Biochemist: The site on this Comamonas DUF4279 domain-containing protein mixes aromatic and charged side chains along its strands, beside a glycine-rich loop. How does a nanobody cover the rings while satisfying the polar groups?

The target: MQFDDDYPSCLETYATLRIFSEKLSAAEIAVALGLSATESFSRGDFFGSKGRIRRHSGWLLSTQGLVTSRDGRRHLAWLLDRLRNKAEGLESLRKSGADLDISCYYLSVGQGGPIMSSEQMLELGQLGLDVWWDVYFDSDI

The starting nanobody, numbered sequentially rather than by an antibody scheme: QVQLQESGGGLVQAGGSLRLSCAASGSRVSTYEATWYRQAPGKQREWVATMDPRGNTDYASSVEGRFTLSRDNAKNTVYLQMNSLKPEDTAVYYCNLERQALSYWGQGTQVTVSS

Computed backbone of the complex, before any changes:
Amino acid sequence: MQFDDDYPSCLETYATLRIFSEKLSAAEIAVALGLSATESFSRGDFFGSKGRIRRHSGWLLSTQGLVTSRDGRRHLAWLLDRLRNKAEGLESLRKSGADLDISCYYLSVGQGGPIMSSEQMLELGQLGLDVWWDVYFDSDI
Amino acid sequence: QVQLQESGGGLVQAGGSLRLSCAASGSRVSTYEATWYRQAPGKQREWVATMDPRGNTDYASSVEGRFTLSRDNAKNTVYLQMNSLKPEDTAVYYCNLERQALSYWGQGTQVTVSS
Repeated sequence: MQFDDDYPSCLETYATLRIFSEKLSAAEIAVALGLSATESFSRGDFFGSKGRIRRHSGWLLSTQGLVTSRDGRRHLAWLLDRLRNKAEGLESLRKSGADLDISCYYLSVGQGGPIMSSEQMLELGQLGLDVWWDVYFDSDI
Repeated sequence: QVQLQESGGGLVQAGGSLRLSCAASGSRVSTYEATWYRQAPGKQREWVATMDPRGNTDYASSVEGRFTLSRDNAKNTVYLQMNSLKPEDTAVYYCNLERQALSYWGQGTQVTVSS
């Protein structure tokens, strides 16, 4: 797969595998997958809005700060390279009641959006991972 | 890599004002939920004010009407204007940016309000 690291419609993007559990700790999720998170939190931790506490643990594997590219396909490739042999672990976590997805942040220059490859969409589907896009457009400022 | 740099703390007499700044680099501040927390010695961290990406603000009852949260997207900075300061406002103030459960914290800036 060829990437365009200066993808024209993008100012900033990254992708994060997110796993949330009421039952498992972040450490237990790491063991189930054989992967370390880039970020994690515990039930009872404060989180950034209105003094609320985390109702579940979080295990996050994010390309933010690790992959420098404006091409979302490079961010997804980084994640898939680490996940393609983890289907059994991911399914075990789902069966335990964990919530799993991939969230993608995308800041557009003002028009245009992310591109996904058909090969990556197929691989994500085989891993049972939904992707959602959090898209922003650069303002006049 | 998202980095936050807080500034604007200091010593001020009761009734005075300070403006805290939270300057972000490595990402657009306007795409985060921005929150100020404060922590006084021996106390739990306390929520102060939050601004969502759309610019909607909310405040703790103890500061409402005295503190104003704002954002300057061109400078990539979130501000907390603190007016009518009281000794009870004395604390270390922390900026937090959160997006999609990813959370970034500043180092904290000390605010001391003398009576």

Structural biologist: We can compare mutations against the incumbent, the best design so far. All structures and effects on binding here are computed, not measured.

Biochemist: The first round is N96L/A101Q/L102K, in the binder's CDR3. N96 grazes target G48, A101 rests on target F20, and L102 lies against target Y14, E39, L60 and S62. Is association less stable?

Structural biologist: Yes, it is predicted to be, and no reliable pose emerges. Longer, polar side chains may suit the F20 and L60 patch poorly, though the mutations can't be separated.

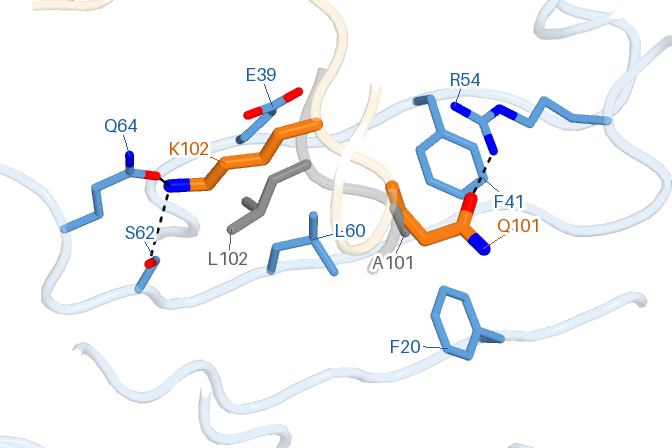
L102K and A101Q near target F20, E39 and L60, with old side chains gray, new ones orange and target residues blue. Throughout, dashed lines are the polar contacts of just the one model drawn; a bond that most other predictions lack is treated as absent in the text.

Biochemist: In S27T/E98S, CDR1's S27 hydrogen-bonds to target E12. CDR3's E98 touches target F47, hydrogen-bonds to the G48 backbone and forms a salt bridge with target R54. Is this variant worse than the incumbent?

Structural biologist: Yes, predicted binding is worse, with the pose uncertain. Serine lacks glutamate's reach and charge, which may be why.

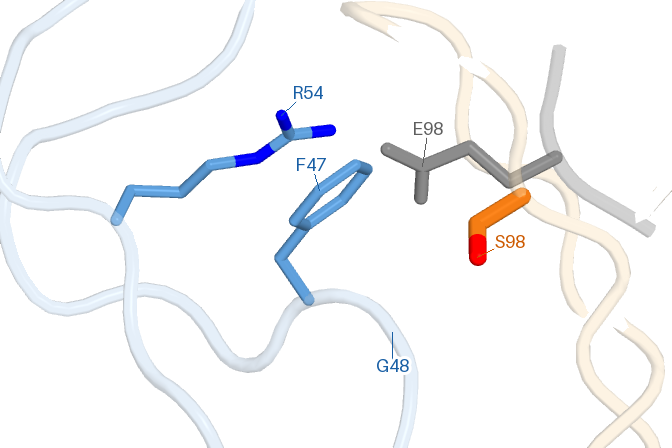
E98S near target F47, G48 and R54.

Biochemist: T50G/D58N changes CDR2. T50 touches target S49 and hydrogen-bonds to the K50 backbone, while D58 pairs with that lysine's charge. What happens to the bound state?

Structural biologist: It is stabilised in the model, and both mutations are kept. The new residues only brush this loop, but binder E33 gains a bond to target S49's backbone, and binder S103's backbone one to target E39. Other contacts are lost, so the gain has no obvious explanation.

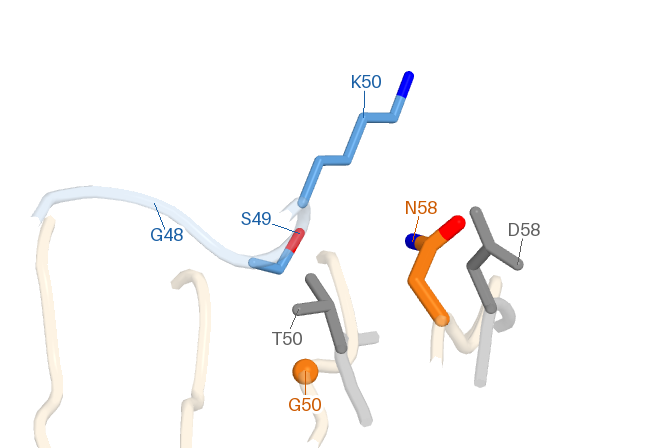
T50G and D58N near target G48, S49 and K50.

Biochemist: Take R54K/S103Q. The binder's R54, in CDR2, has no lasting contact, and its S103, in CDR3, makes that backbone bond to target E39. Should the pair be avoided?

Structural biologist: No, it boosts predicted binding and joins the incumbent. Binder K54 remains unengaged, while Q103 hydrogen-bonds to target F46's backbone. Glutamine's extra reach plausibly helps, although it isn't tested alone.

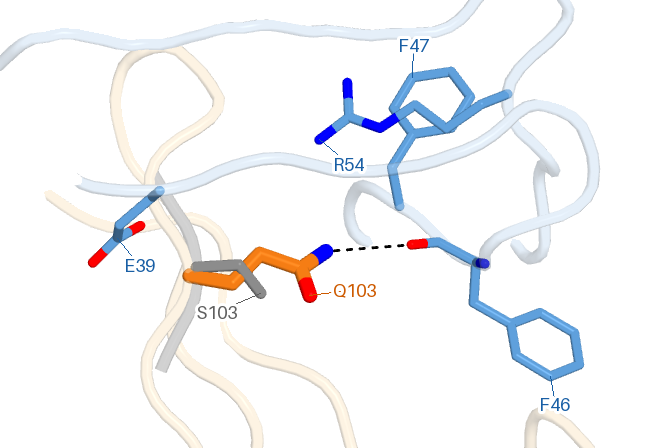
S103Q near target E39, F46 and F47.

Biochemist: E98D/R99L alters the partner of target R54 and its CDR3 neighbour R99, which forms a salt bridge with target E12 and both packs and hydrogen-bonds with Y14 and Y105. What does that do to affinity?

Structural biologist: Predicted affinity falls sharply, and the pose is unresolved. Aspartate may be too short, and leucine cannot replace arginine's polar bonds.

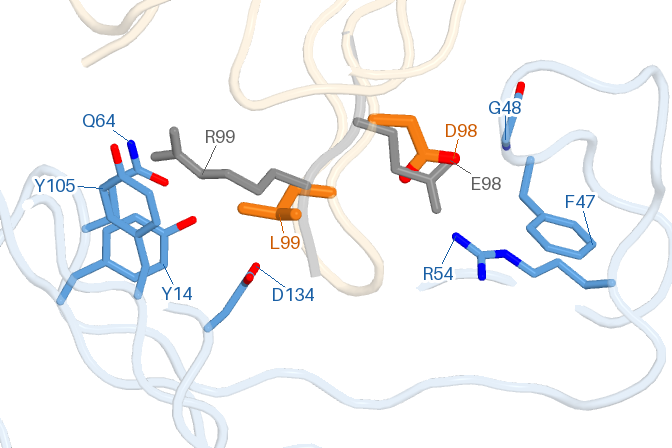
R99L and E98D laid onto the earlier pose, near target Y14, R54 and Y105.

Biochemist: Q100H comes alone. In CDR3, Q100 hydrogen-bonds to target S103 and sits against Y105 and W132. Does the change weaken association?

Structural biologist: No, computed stability is about the same, so the incumbent stays. Histidine adds contact with target C104 and a hydrogen bond to D134, but more contacts bring no clear gain.

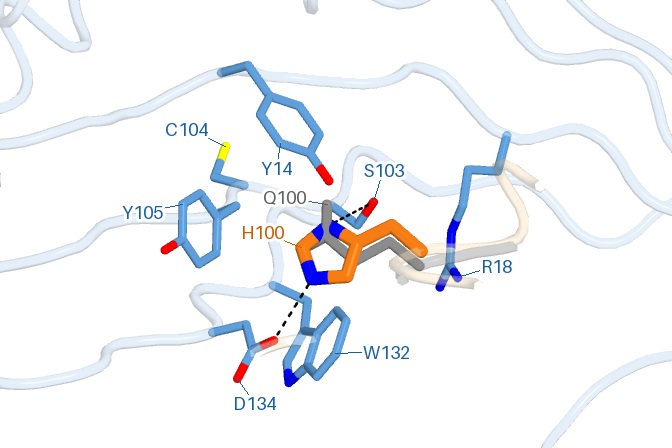
Q100H near target S103, Y105, W132 and D134.

Biochemist: Y104V removes a CDR3 tyrosine that hydrogen-bonds to target Q64. Is that variant worse?

Structural biologist: No, it is predicted to bind better and is carried forward. Valine makes no persistent contact, so the bond seems dispensable, and the contacts don't explain the improvement.

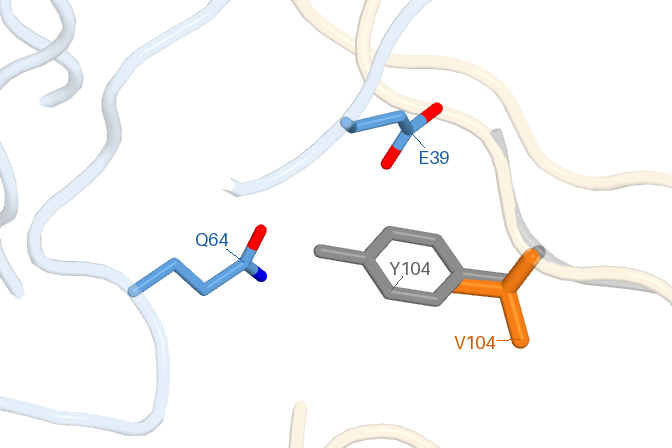
Y104V near target E39 and Q64.

Biochemist: With G50S/P53G/E98K, CDR2's G50 and P53 lightly touch target S49 and Y136, respectively, and E98 still pairs with target R54. How does the bound state respond?

Structural biologist: The prediction is strongly destabilised, without a dependable pose. Lysine would put positive charge beside that arginine, while replacing proline with glycine may also loosen CDR2.

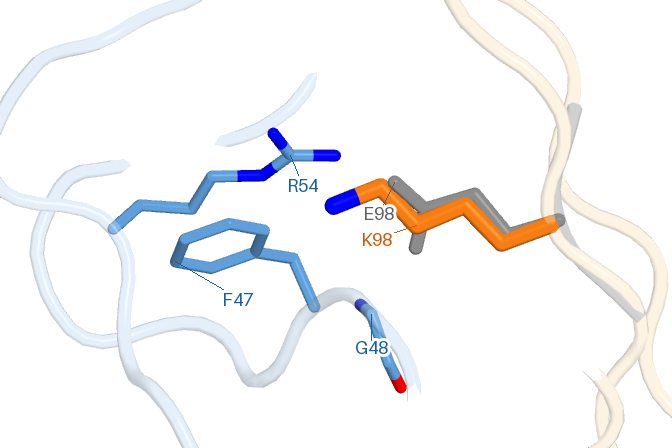
E98K laid onto the earlier pose, near target F47, G48 and R54.

Biochemist: In T31I/N58D, CDR1's T31 lies against target Y105, Y136 and I141, and N58 skims target S49 and K50. Should this be avoided?

Structural biologist: Yes, predicted binding drops greatly. I31 loses target Y136, and D58 doesn't recover its salt bridge. Binder R99 also trades target E12 for D134 and stops packing on Y14, so the damage may spread into CDR3.

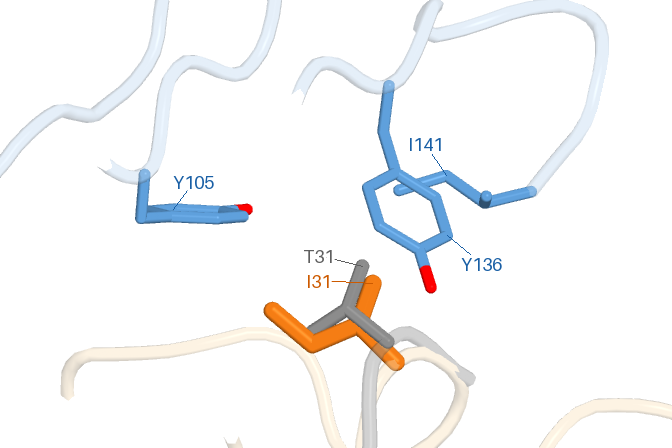
T31I near target Y105, Y136 and I141.

Biochemist: S27N/E98Y revisits the binder residues bonded to target E12 and R54. What happens to affinity?

Structural biologist: It is predicted to fall steeply. N27 keeps the E12 bond. Y98 lies against target F47, G48 and R54 but loses the salt bridge and backbone bond, and binder R99 loses its E12 pairing. Packing apparently doesn't replace those polar interactions.

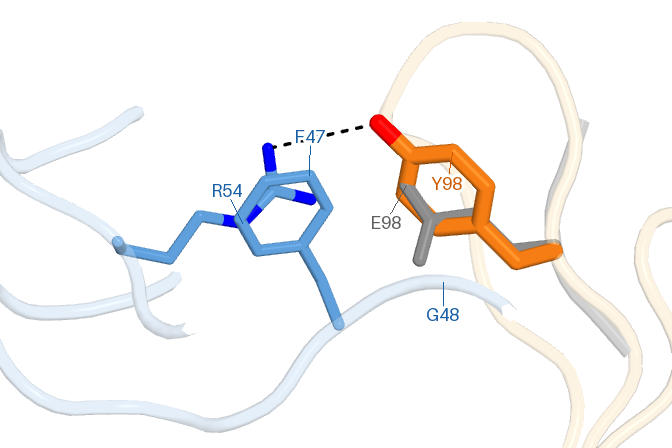
E98Y near target F47, G48 and R54.

Biochemist: Consider R28Y/E33L/Q100H. In CDR1, R28 touches target L107 and I141 and pairs with D138, while E33 touches target G48 and hydrogen-bonds to S49. Q100 sits by target S103, Y105 and W132. Is association less stable?

Structural biologist: No, it is more stable in the model, and this becomes the incumbent. Y28 packs against target E12, L107 and I141, L33 covers target G48 and S49, and H100 again bonds to target D134. Binder S30 gains a bond to target D140's backbone. Since Q100H alone was neutral earlier, the less polar CDR1 residues probably contribute.

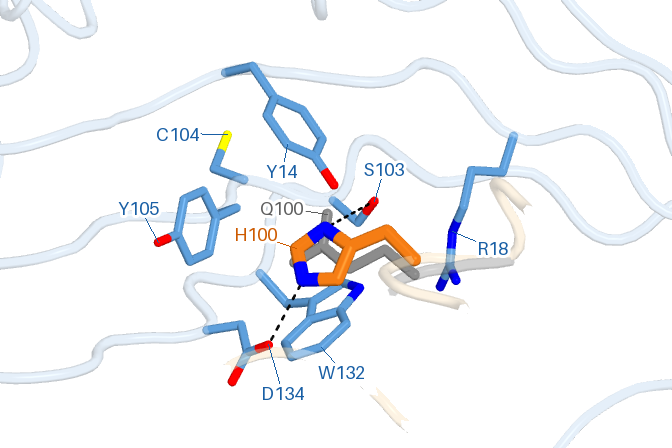
Q100H near target S103, C104, W132 and D134.

Biochemist: A101L/L102F enlarges two CDR3 residues. A101 touches target F20 and L60, and L102 touches target Y14, E39, L60, S62 and Q64. Is this worse than the incumbent?

Structural biologist: Yes, far worse by prediction, with no trustworthy pose. Both remain hydrophobic, so crowding is a likely cause.

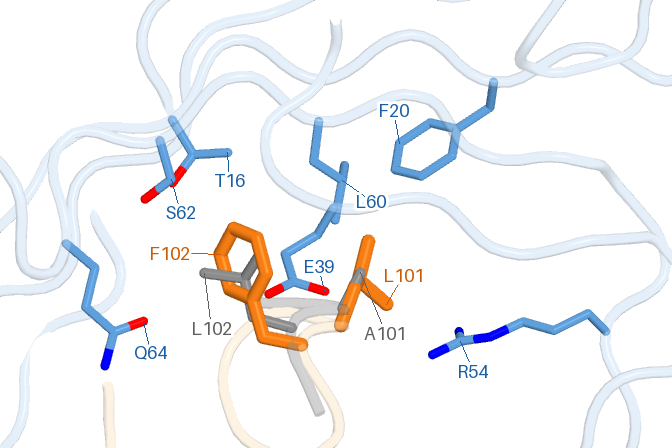
L102F and A101L near target F20, E39 and L60.

Biochemist: S30D/T31Q changes CDR1, where S30 bonds to target D140's backbone and T31 rests on target Y105 and Y136. How would you characterise the effect?

Structural biologist: The modelled complex is greatly destabilised and its pose uncertain. Aspartate may repel target D140, and glutamine may fit the tyrosines poorly.

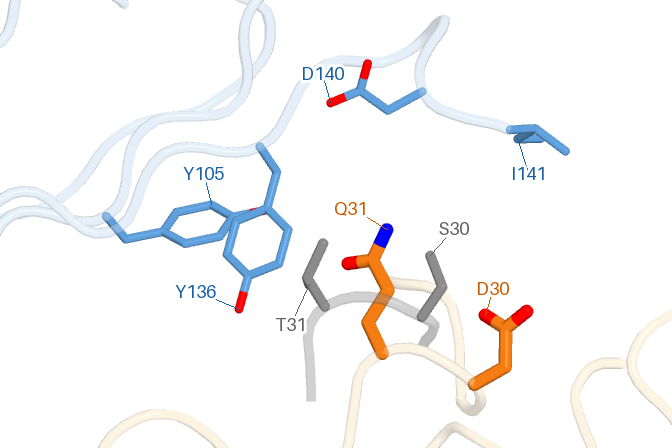
T31Q and S30D near target Y105, Y136 and D140.

Biochemist: In G26R/Y32F/L102R, CDR1's G26 and Y32 just graze target E12 and Q64, respectively, while L102 occupies its patch by target Y14 and L60. Should these be avoided?

Structural biologist: As a set, yes: predicted binding plunges, leaving no clear pose. Arginine at 102 may be too long and polar, even with target E39 nearby.

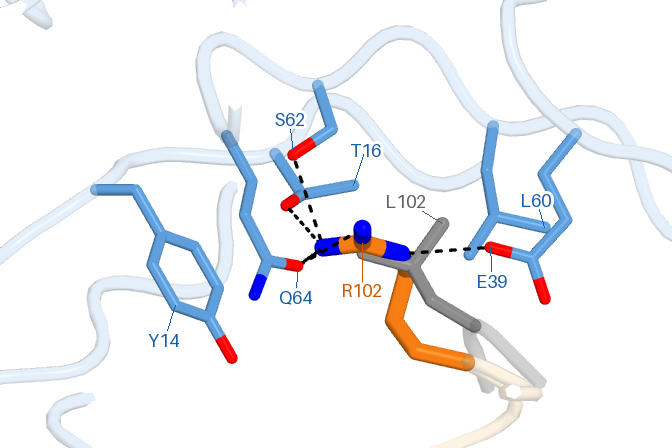
L102R near target Y14, E39 and L60.

Biochemist: R99Y/L102M replaces that leucine and the arginine bonded to target E12, Y14 and now Q64. What does it do to affinity?

Structural biologist: Computed affinity is much lower, and the pose is unsettled. Tyrosine cannot form the salt bridge, which could account for the loss even if methionine fits.

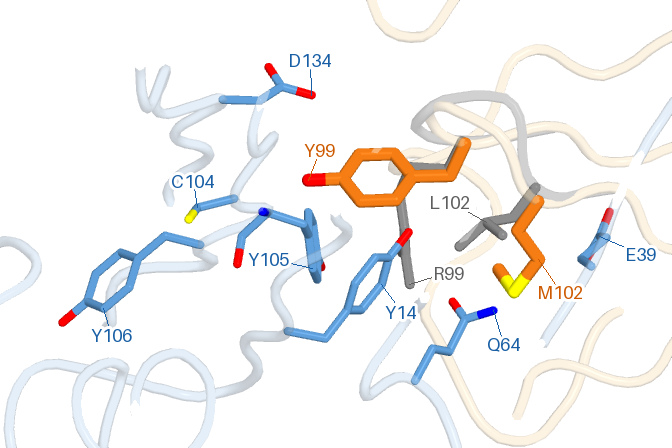
L102M and R99Y laid onto the earlier pose, near target Y14, E39 and Q64.

Biochemist: Y32W/T35K/L102P changes the same leucine, the tyrosine grazing target Q64, and CDR1's T35, which hydrogen-bonds to target G48's backbone. Does association suffer?

Structural biologist: Yes, heavily in the prediction, with no convincing pose. Proline could distort CDR3, and either larger CDR1 residue could crowd the interface.

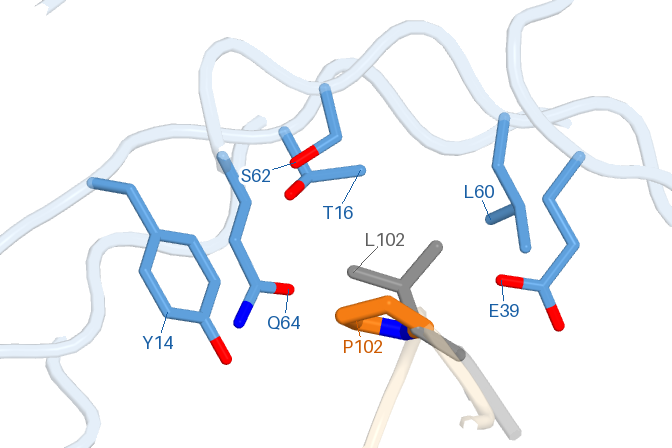
L102P near target Y14, L60 and S62.

Biochemist: Which design comes out best, and what does this target want?

Structural biologist: The one carrying R28Y/E33L/T50G/R54K/D58N/Q100H/S103Q/Y104V, which has a confident modelled interface and is predicted to bind far better than the start.

Its sequence: QVQLQESGGGLVQAGGSLRLSCAASGSYVSTYLATWYRQAPGKQREWVAGMDPKGNTNYASSVEGRFTLSRDNAKNTVYLQMNSLKPEDTAVYYCNLERHALQVWGQGTQVTVSS

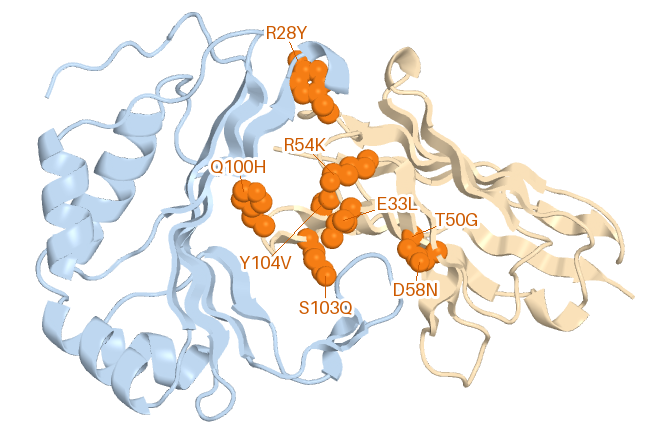
The final complex, with the target pale blue, the binder pale orange and side chains changed from the start as orange spheres.

Structural biologist: The predictions favor an interface centred on CDR3: glutamate at 98 for target R54 and the G48 backbone, arginine at 99 for target E12 and Y14, and glutamine or histidine at 100 beside target W132. Small alanine at 101 and leucine at 102 suit the patch around target F20 and L60, and glutamine at 103 reaches target F46's backbone.

In CDR1, they favor tyrosine at 28 against target L107 and I141, leucine at 33 on the target's G48 loop, and small polar residues at 30, 31 and 35. The binder's tyrosine at 104 and salt bridge from 58 appear unnecessary.

They disfavor losing the charges at 98 and 99, or putting bulk or charge at 101 and 102. Those changes always come with other mutations, so each position's share remains an inference.